# A Nanobody Against the Helical Face of an HPt Domain

The surface covered by the binder was a largely helical face of an HPt domain-containing protein from an unclassified Bacteriovorax. Two stretches distant in sequence came together there, forming a hydrophobic patch bordered by polar and charged side chains. All structures and binding outcomes described here were computed, not measured.

Target sequence: MSANEMTDVFVDEVKLIKVELSGYLTEMMKTKIDHVDRSFFEKFGQAVDRIYGTAATMGYSEIADYCKAIKDVTYMASRSDNMQGHKKVIRMMIECIQNLEEMCSWIYKPKEITLHKNKLIAEVRRAERLNKQEFYSVDKKSCA

Starting nanobody sequence: EVQLVESGGGLVQAGGSLRLSCVASGITGPLLLQAWYRQPPGNERDWVATIIGSDTNYADSVKGRFTVSRDNAKNTLYLQMNSLEPEDTATYYCWDADNKIWGQGTLVTVSS

Folding the sequences together gives this model.
Amino acid sequence: MSANEMTDVFVDEVKLIKVELSGYLTEMMKTKIDHVDRSFFEKFGQAVDRIYGTAATMGYSEIADYCKAIKDVTYMASRSDNMQGHKKVIRMMIECIQNLEEMCSWIYKPKEITLHKNKLIAEVRRAERLNKQEFYSVDKKSCA
Amino acid sequence: EVQLVESGGGLVQAGGSLRLSCVASGITGPLLLQAWYRQPPGNERDWVATIIGSDTNYADSVKGRFTVSRDNAKNTLYLQMNSLEPEDTATYYCWDADNKIWGQGTLVTVSS
């Protein structure tokens, strides 16, 4: 399988999963309330985890890191009742769909790849900060 | 201030078509997730369609007949409604998830 054929297979997989992700967000928005069905955070993360696995296997390191970061924060949101955190993660999930849509185009454009990879690196750091700030206990009893 | 204004509603016979528009003004950032809802007379507001980027989702009752689309240059959300049925009679509202605001609504009446 040529490099272009492998990229086409990856992009086709991402497009299918992206539609699934949009479905989960749609279900969350149908309730349009203060208390979202938290199971959709986990379903979203599980679907993004499939993109992470394929990206990691194929050597798309920055895409894999981004998908892992999104998976991690959505899993933490699914286990939390922090409503402020939920709103921030929902925004990040919406942006994830847009980022994946753009990735399906720029992955074919070598002259643009570095800029887009740098954006993904910044997005990973943003997701990790949000996860820590909203869902992790920063007040640890670690003075052992 | 972000405002949403729907237009394009009116009276149409069953089997007909209408195109609704929702123009957003006062926008300070990208509009990524928007939706159409409708409120039939005497009933609760029901979800109709959602658009996120290029991805669209539809309520089963309108799937195949309605198409949601967006022109980002004009900050305008559209709902193309084909093969209209009397049960589609409702006030149609656009909603913007990014700013959590509703439009004022546009009435659609489908006569048999």
């Amino acid at each position: 399988m040529s490099a272009n054929e492998m990229t086409d297979v990856f992009v086709d997989e991402v497009k299918l999963i992206k539609v699934e992700l949009s479905g989960y967000l749609t279900e969350m928005m149908k309730t349009k309330i203060d208390h979202v069905d938290r199971s959709f955070f986990e379903k979203f993360g599980q679907a993004v985890d499939r993109i992470y696995g394929t990206a990691a296997t194929m050597g798309y390191s920055e895409i894999a890191d981004y998908c892992k970061a999104i998976k991690d924060v959505t899993y933490m949101a699914s286990r939390s009742d922090n409503m402020q955190g939920h709103k921030k993660v929902i925004r990040m999930m919406i942006e994830c769909i847009q980022n994946l849509e753009e990735m399906c185009s720029w992955i074919y454009k070598p002259k643009e790849i570095t800029l887009h990879k740098n954006k993904l690196i910044a997005e990973v750091r943003r997701a990790e900060r949000l996860n820590k700030q909203e869902f992790y206990s920063v007040d640890k009893k670690s003075c052992a | 201030e972000v405002q949403l204004v729907e237009s394009g509603g009116g009276l149409v016979q069953a089997g007909g078509s209408l195109r609704l528009s929702c123009v957003a003004s006062g926008i300070t950032g990208p509009l990524l997730l928007q939706a159409w809802y409708r409120q039939p007379p005497g009933n609760e507001r029901d979800w109709v369609a959602t658009i996120i980027g290029s991805d669209t989702n539809y309520a089963d009752s309108v799937k195949g007949r309605f198409t949601v689309s967006r022109d980002n240059a004009k900050n305008t959300l559209y709902l193309q409604m084909n093969s209209l049925e009397p049960e589609d009679t409702a006030t149609y509202y656009c909603w913007d998830a990014d700013n959590k605001i509703w439009g004022q609504g546009t009435l659609v009446t489908v006569s048999s």

Residues are numbered sequentially along each chain, not by an antibody convention. Initially, the binder's CDR1 residues Leu32 and Leu33 lay over target Met29, Ile94 and Glu95. CDR2 reached from target Lys18 and Glu101 to Thr26, while binder Tyr37, Trp47 and Trp95 gathered around target Met29 and Lys30. Each variant was made from, and compared with, the best design so far, called the incumbent.

## CDR1 and CDR2 across the helices

The first variant changed binder leucine 32 to methionine, leucine 33 to asparagine and isoleucine 52 to valine, and predicted binding was far weaker. The original side chains had covered target Leu25, Met29, Ile94 and Ile97, whereas the variant could not be placed reliably. A polar asparagine may have suited this patch poorly, but its effect was not isolated.

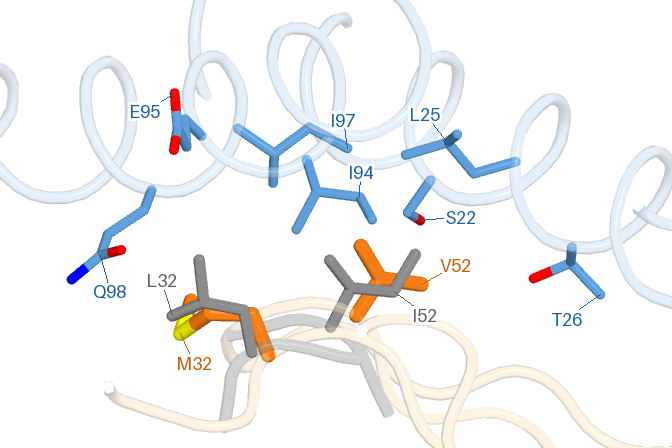
Isoleucine 52 to valine and leucine 32 to methionine are shown near target Leu25, Ile94 and Ile97, with old side chains gray, new ones orange and target residues blue. The close-ups each come from a single predicted structure, whose polar contacts are dashed; the text counts only contacts that most of the models share.

Changing leucine 33 to glutamine, serine 54 to alanine and asparagine 57 to aspartate was predicted to diminish binding sharply. No dependable model of the complex emerged. Plausible costs included added polarity beside target Met29 and Ile94, loss of the hydroxyl bonded to target Glu101, and a new charge beside target Thr26.

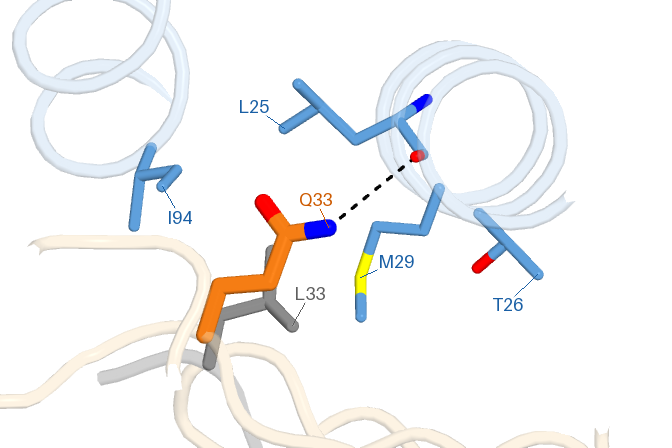
Leucine 33 to glutamine is shown with target Leu25, Met29 and Ile94.

With glycine 53 to valine, predicted binding was stronger. Glycine had only grazed target Gln98 and Glu101, while valine rested against Ile97 and Gln98. The added packing apparently outweighed a lost hydrogen bond between the backbone of binder Ser54 and target Glu101. This variant became the incumbent.

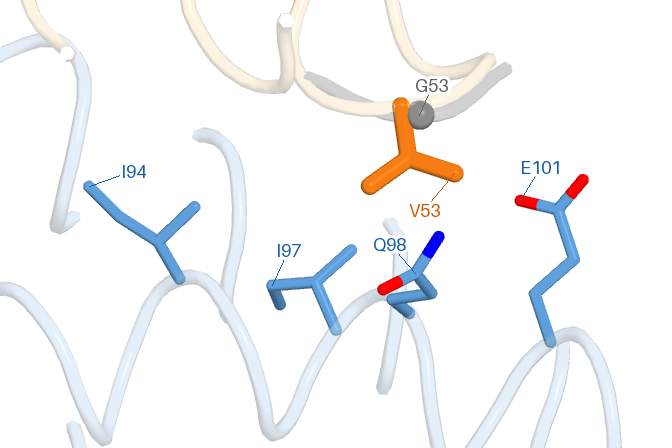
Glycine 53 to valine is shown with target Ile97, Gln98 and Glu101.

## The CDR3 edge and the central patch

Replacement of lysine 100 with phenylalanine left predicted binding essentially unchanged. It removed a positive charge near target Lys87 and laid a ring against that residue, while binder Leu33 gained contact with target Leu25. These seemingly favorable changes brought no clear benefit, and the lysine stayed.

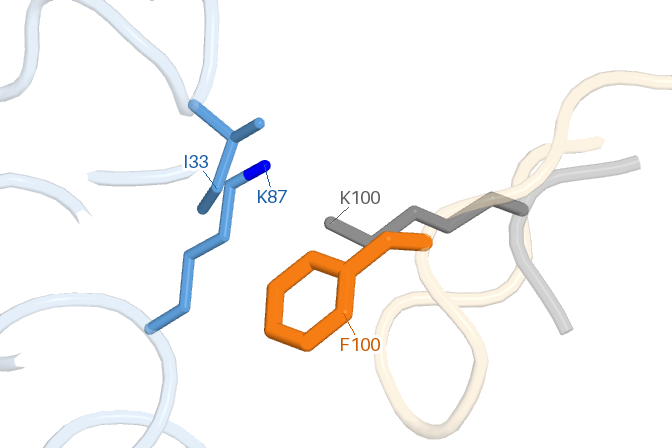
Lysine 100 to phenylalanine is shown with target Ile33 and Lys87.

Leucine 33 to methionine was predicted to boost binding and was carried forward. Both side chains contacted target Met29 and Ile94, so the partners alone did not explain the gain. The flexible, unbranched methionine may have fitted the same hydrophobic surface more closely.

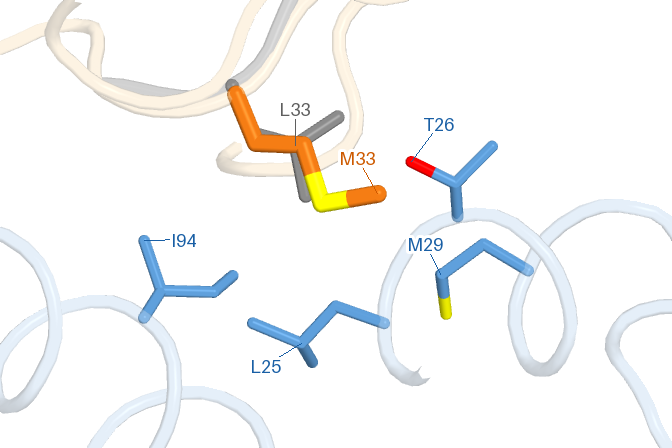
Leucine 33 to methionine is shown with target Leu25, Met29 and Ile94.

## The loops around the hydrophobic patch

Predicted binding became much weaker on changing isoleucine 52 to aspartate, serine 54 to valine and aspartate 55 to tyrosine. Binder Asp52 hydrogen-bonded to target Ser22 but gave up the packing on Leu25 and Ile97. The hydrogen bond to target Glu101 and the salt bridge to target Lys18 also disappeared. New contacts, including a bond from binder Tyr55 to the backbone of target Lys15, evidently did not compensate.

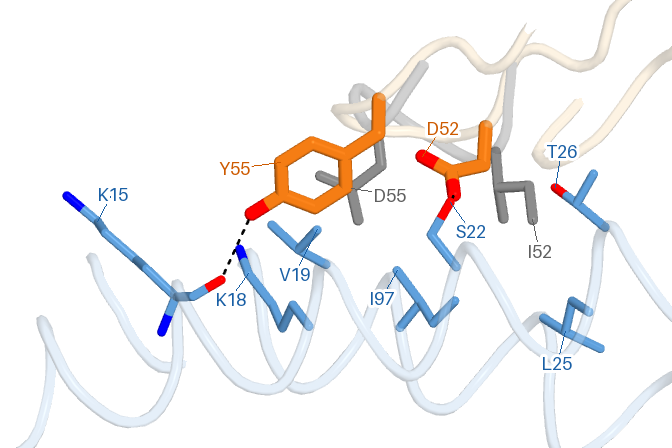
Aspartate 55 to tyrosine and isoleucine 52 to aspartate are shown with target Lys15, Lys18, Ser22 and Leu25.

Aspartate 98 to tyrosine made little difference to predicted binding. The aspartate had scarcely reached target Ile94, whereas tyrosine lay along target Arg91, Ile94 and Glu95, bonding to Glu95 and, through its own backbone, to Arg91. The richer contacts did not account for the flat result, and the incumbent was retained.

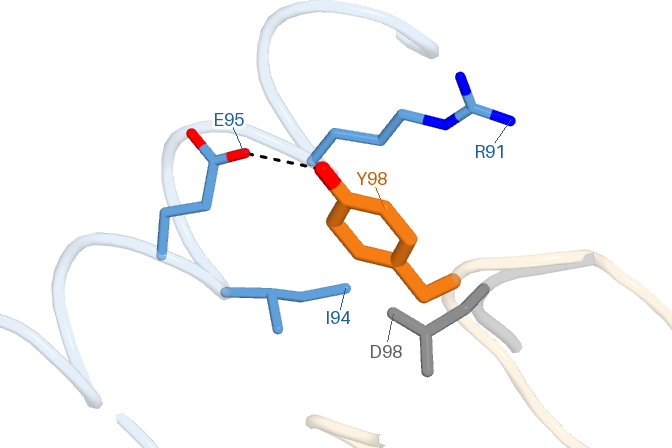
Aspartate 98 to tyrosine is shown with target Arg91, Ile94 and Glu95.

Isoleucine 52 to phenylalanine was predicted to diminish binding greatly. Isoleucine had fitted against target Ser22, Leu25 and Ile97, but the variant had no trustworthy bound arrangement. Since both residues are hydrophobic, the ring was probably too bulky for this site.

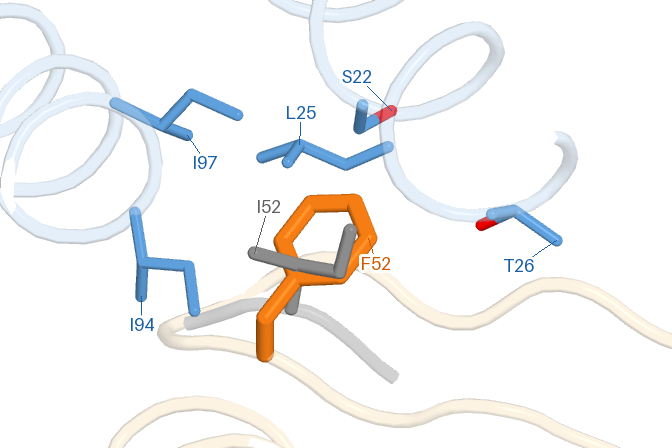
Isoleucine 52 to phenylalanine is shown with target Ser22, Leu25 and Ile97.

Together, leucine 32 to isoleucine, asparagine 57 to alanine and tryptophan 95 to arginine left predicted binding about level. Binder Ile32 added contact with target Gln98, and Ala57 lost the hydrogen bond to target Thr26. Binder Arg95 met target Met29, where the incumbent's tryptophan had no persistent contact. Gains and losses may have cancelled or simply been small, and none of the replacements was kept.

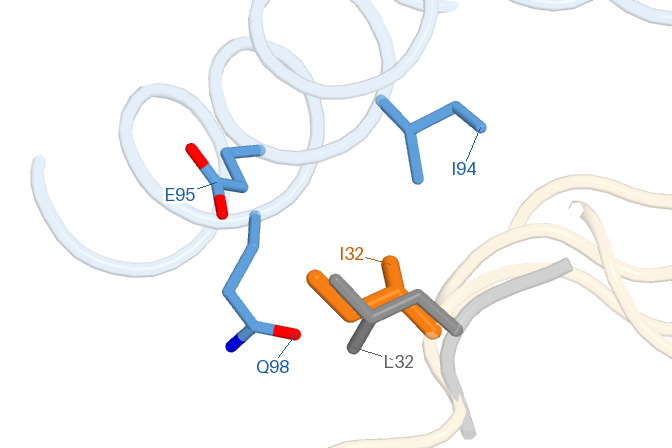
Leucine 32 to isoleucine is shown with target Ile94, Glu95 and Gln98.

On its own, leucine 32 to isoleucine had no appreciable effect on predicted binding. It preserved the contacts with target Ile94 and Glu95 and again reached Gln98, suggesting that either branching pattern served. Leucine remained.

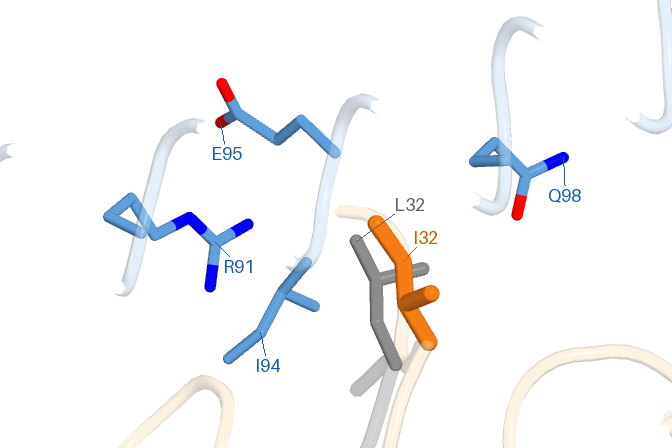
Leucine 32 to isoleucine is shown with target Arg91, Ile94, Glu95 and Gln98.

After isoleucine 52 to valine, predicted binding held steady, and the incumbent stood. The shorter side chain lost target Leu25 but kept Ser22 and Ile97. This tolerance suggested that the first variant had suffered from its CDR1 replacements, or from the combination.

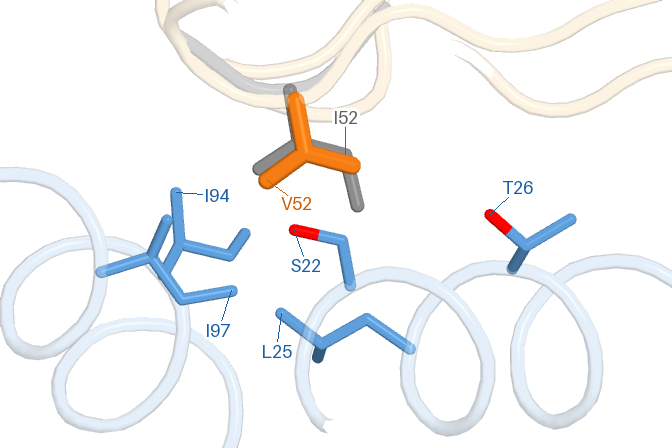
Isoleucine 52 to valine is shown with target Ser22, Leu25 and Ile97.

Aspartate 98 to valine gave comparable predicted binding and was not adopted. A marginal contact with target Ile94 became nonpolar packing, and binder Lys100 settled against target Lys87. As with tyrosine, extra contact at this position seemed to count for little.

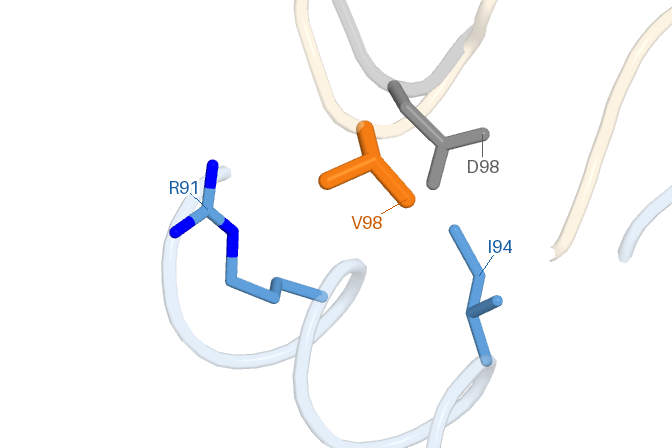
Aspartate 98 to valine is shown with target Arg91 and Ile94.

A variant combining isoleucine 52 to serine, serine 54 to asparagine and aspartate 55 to valine had far weaker predicted binding. Binder Asn54 still bonded to target Glu101, but Ser52 traded hydrophobic packing for a bond to target Ser22, and Val55 could not pair with the charge of target Lys18. The earlier triple replacement here shared those losses, implicating positions 52 and 55 without separating them.

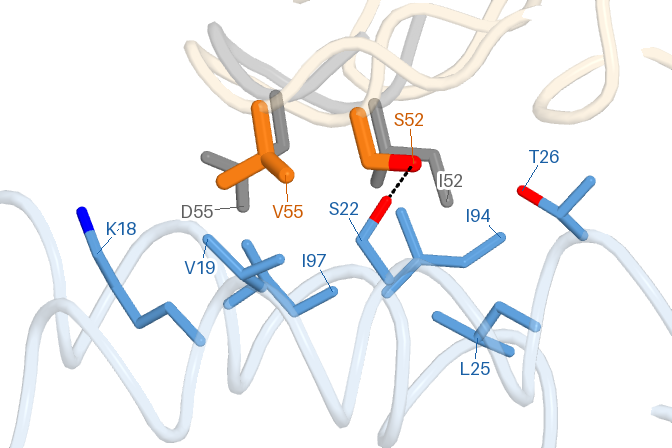
Aspartate 55 to valine and isoleucine 52 to serine are shown with target Lys18, Ser22, Leu25 and Ile97.

## The rim of the interface

Changing asparagine 57 to phenylalanine, aspartate 98 to tyrosine and lysine 100 to phenylalanine was predicted to boost binding, and all three entered the incumbent. Binder Phe57 exchanged a hydrogen bond to target Thr26 for packing across Ser22, Gly23 and Thr26, where the glycine plausibly left room for a ring. Binder Tyr98 repeated its earlier contacts, and Phe100 lay against target Ile33, Lys87, Ile90 and Arg91. Both CDR3 replacements had been neutral singly, but Phe57 was never tested alone, so the gain could have come from it or from the combination.

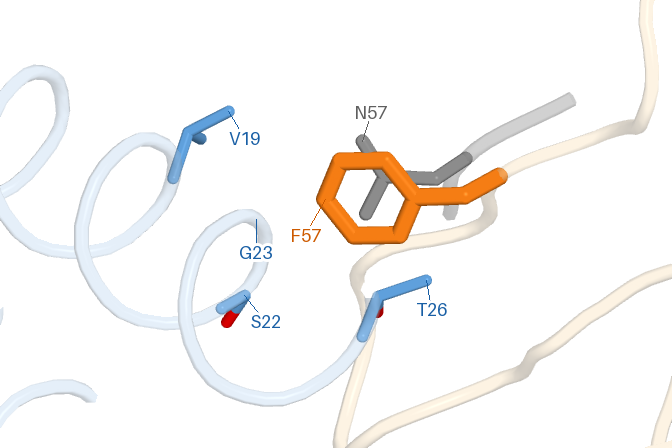
Asparagine 57 to phenylalanine is shown with target Ser22, Gly23 and Thr26.

Tyrosine 98 to glycine left predicted binding much as it was. The side-chain contacts with target Arg91, Ile94 and Glu95 vanished, while the binder's backbone bond to Arg91 survived. The ring therefore appeared dispensable, although the incumbent kept it.

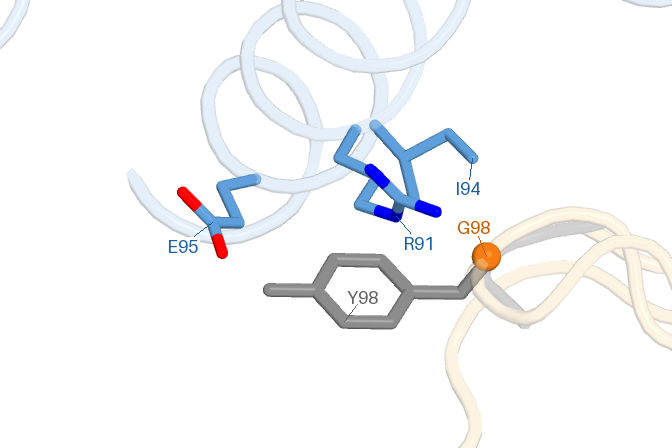
Tyrosine 98 to glycine is shown with target Arg91, Ile94 and Glu95.

With leucine 32 to proline, aspartate 55 to asparagine and tyrosine 98 to leucine, predicted binding was weaker. Binder Pro32 touched only target Ile94, and neutral Asn55 lost the salt bridge to target Lys18, although binder Ser54 gained a hydrogen bond to that lysine. Binder Leu98 kept the backbone bond to target Arg91. Because position 98 had tolerated even glycine, the lost charge or proline's backbone constraint seemed the likelier cause.

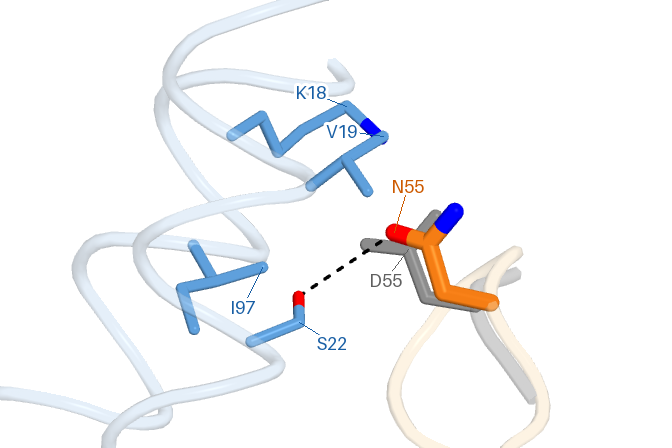
Aspartate 55 to asparagine is shown with target Lys18, Val19 and Ser22.

Leucine 32 to phenylalanine was neutral for predicted binding and was set aside. The ring kept target Ile94 and Gln98 but lost Glu95. Unlike position 52, this site apparently had room for an aromatic residue.

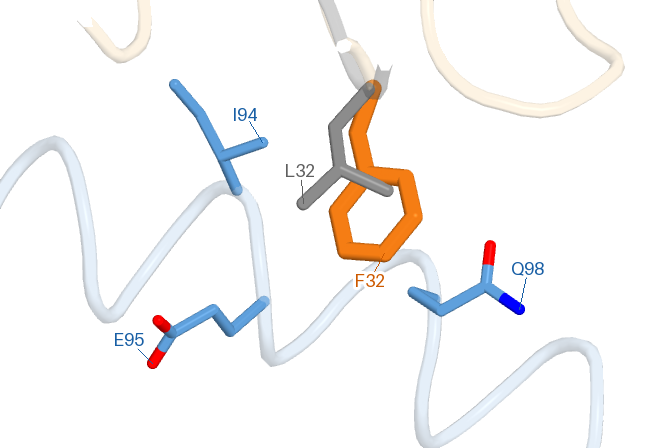
Leucine 32 to phenylalanine is shown with target Ile94, Glu95 and Gln98.

Serine 54 to aspartate, aspartate 55 to glutamate and alanine 97 to leucine were jointly predicted to diminish binding. Binder Asp54 took over the salt bridge to target Lys18 but placed a negative charge beside Glu101, serine's former partner. Binder Glu55 lost the bonds to target Lys18 and Ser22. These disturbances may have outweighed the new packing of binder Leu97 on target Met29, Ile90 and Ile94.

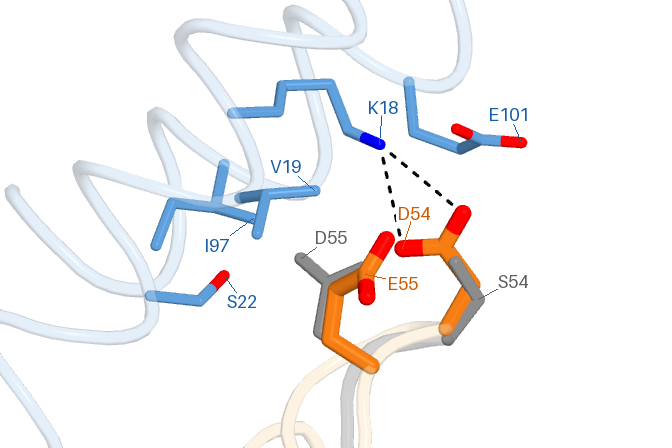
Aspartate 55 to glutamate and serine 54 to aspartate are shown with target Lys18, Ser22 and Glu101.

## The interface as a whole

The best design carried leucine 33 to methionine, glycine 53 to valine, asparagine 57 to phenylalanine, aspartate 98 to tyrosine and lysine 100 to phenylalanine. Its predicted binding was far stronger than that of the starting nanobody, and its interface was modelled with confidence.

Final sequence: EVQLVESGGGLVQAGGSLRLSCVASGITGPLLMQAWYRQPPGNERDWVATIIVSDTFYADSVKGRFTVSRDNAKNTLYLQMNSLEPEDTATYYCWDAYNFIWGQGTLVTVSS

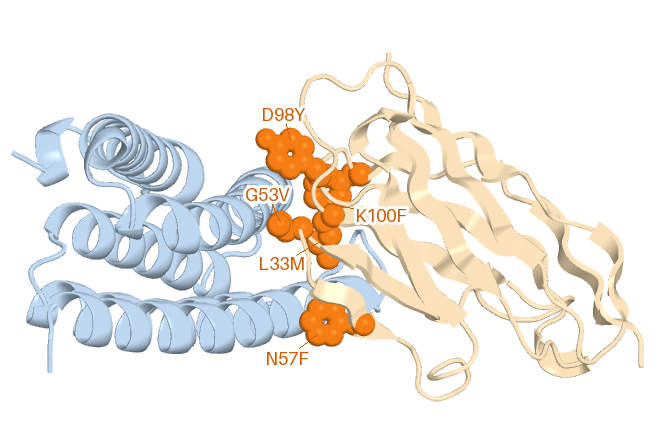
The final complex is shown with the target pale blue, the binder pale orange and side chains that differ from the start as orange spheres.

The predictions favored closely fitting hydrophobic side chains at the center: methionine at binder position 33 over target Met29 and Ile94, isoleucine or valine at 52 against target Ile97, and valine at 53 against target Ile97 and Gln98. Beside these, they favored retaining binder Asp55 opposite target Lys18 and an uncharged hydrogen-bond donor at 54 opposite target Glu101. Aromatic residues at 57, 98 and 100 helped as a set, although the side chain at 98 seemed optional, and position 32 accepted several hydrophobic shapes.

The clearest feature to avoid was a bulky ring at binder position 52. On the less direct evidence of combined replacements, the predictions also disfavored polar residues at 33 or 52, proline at 32, loss of the aspartate at 55, and a negative charge at 54 facing target Glu101.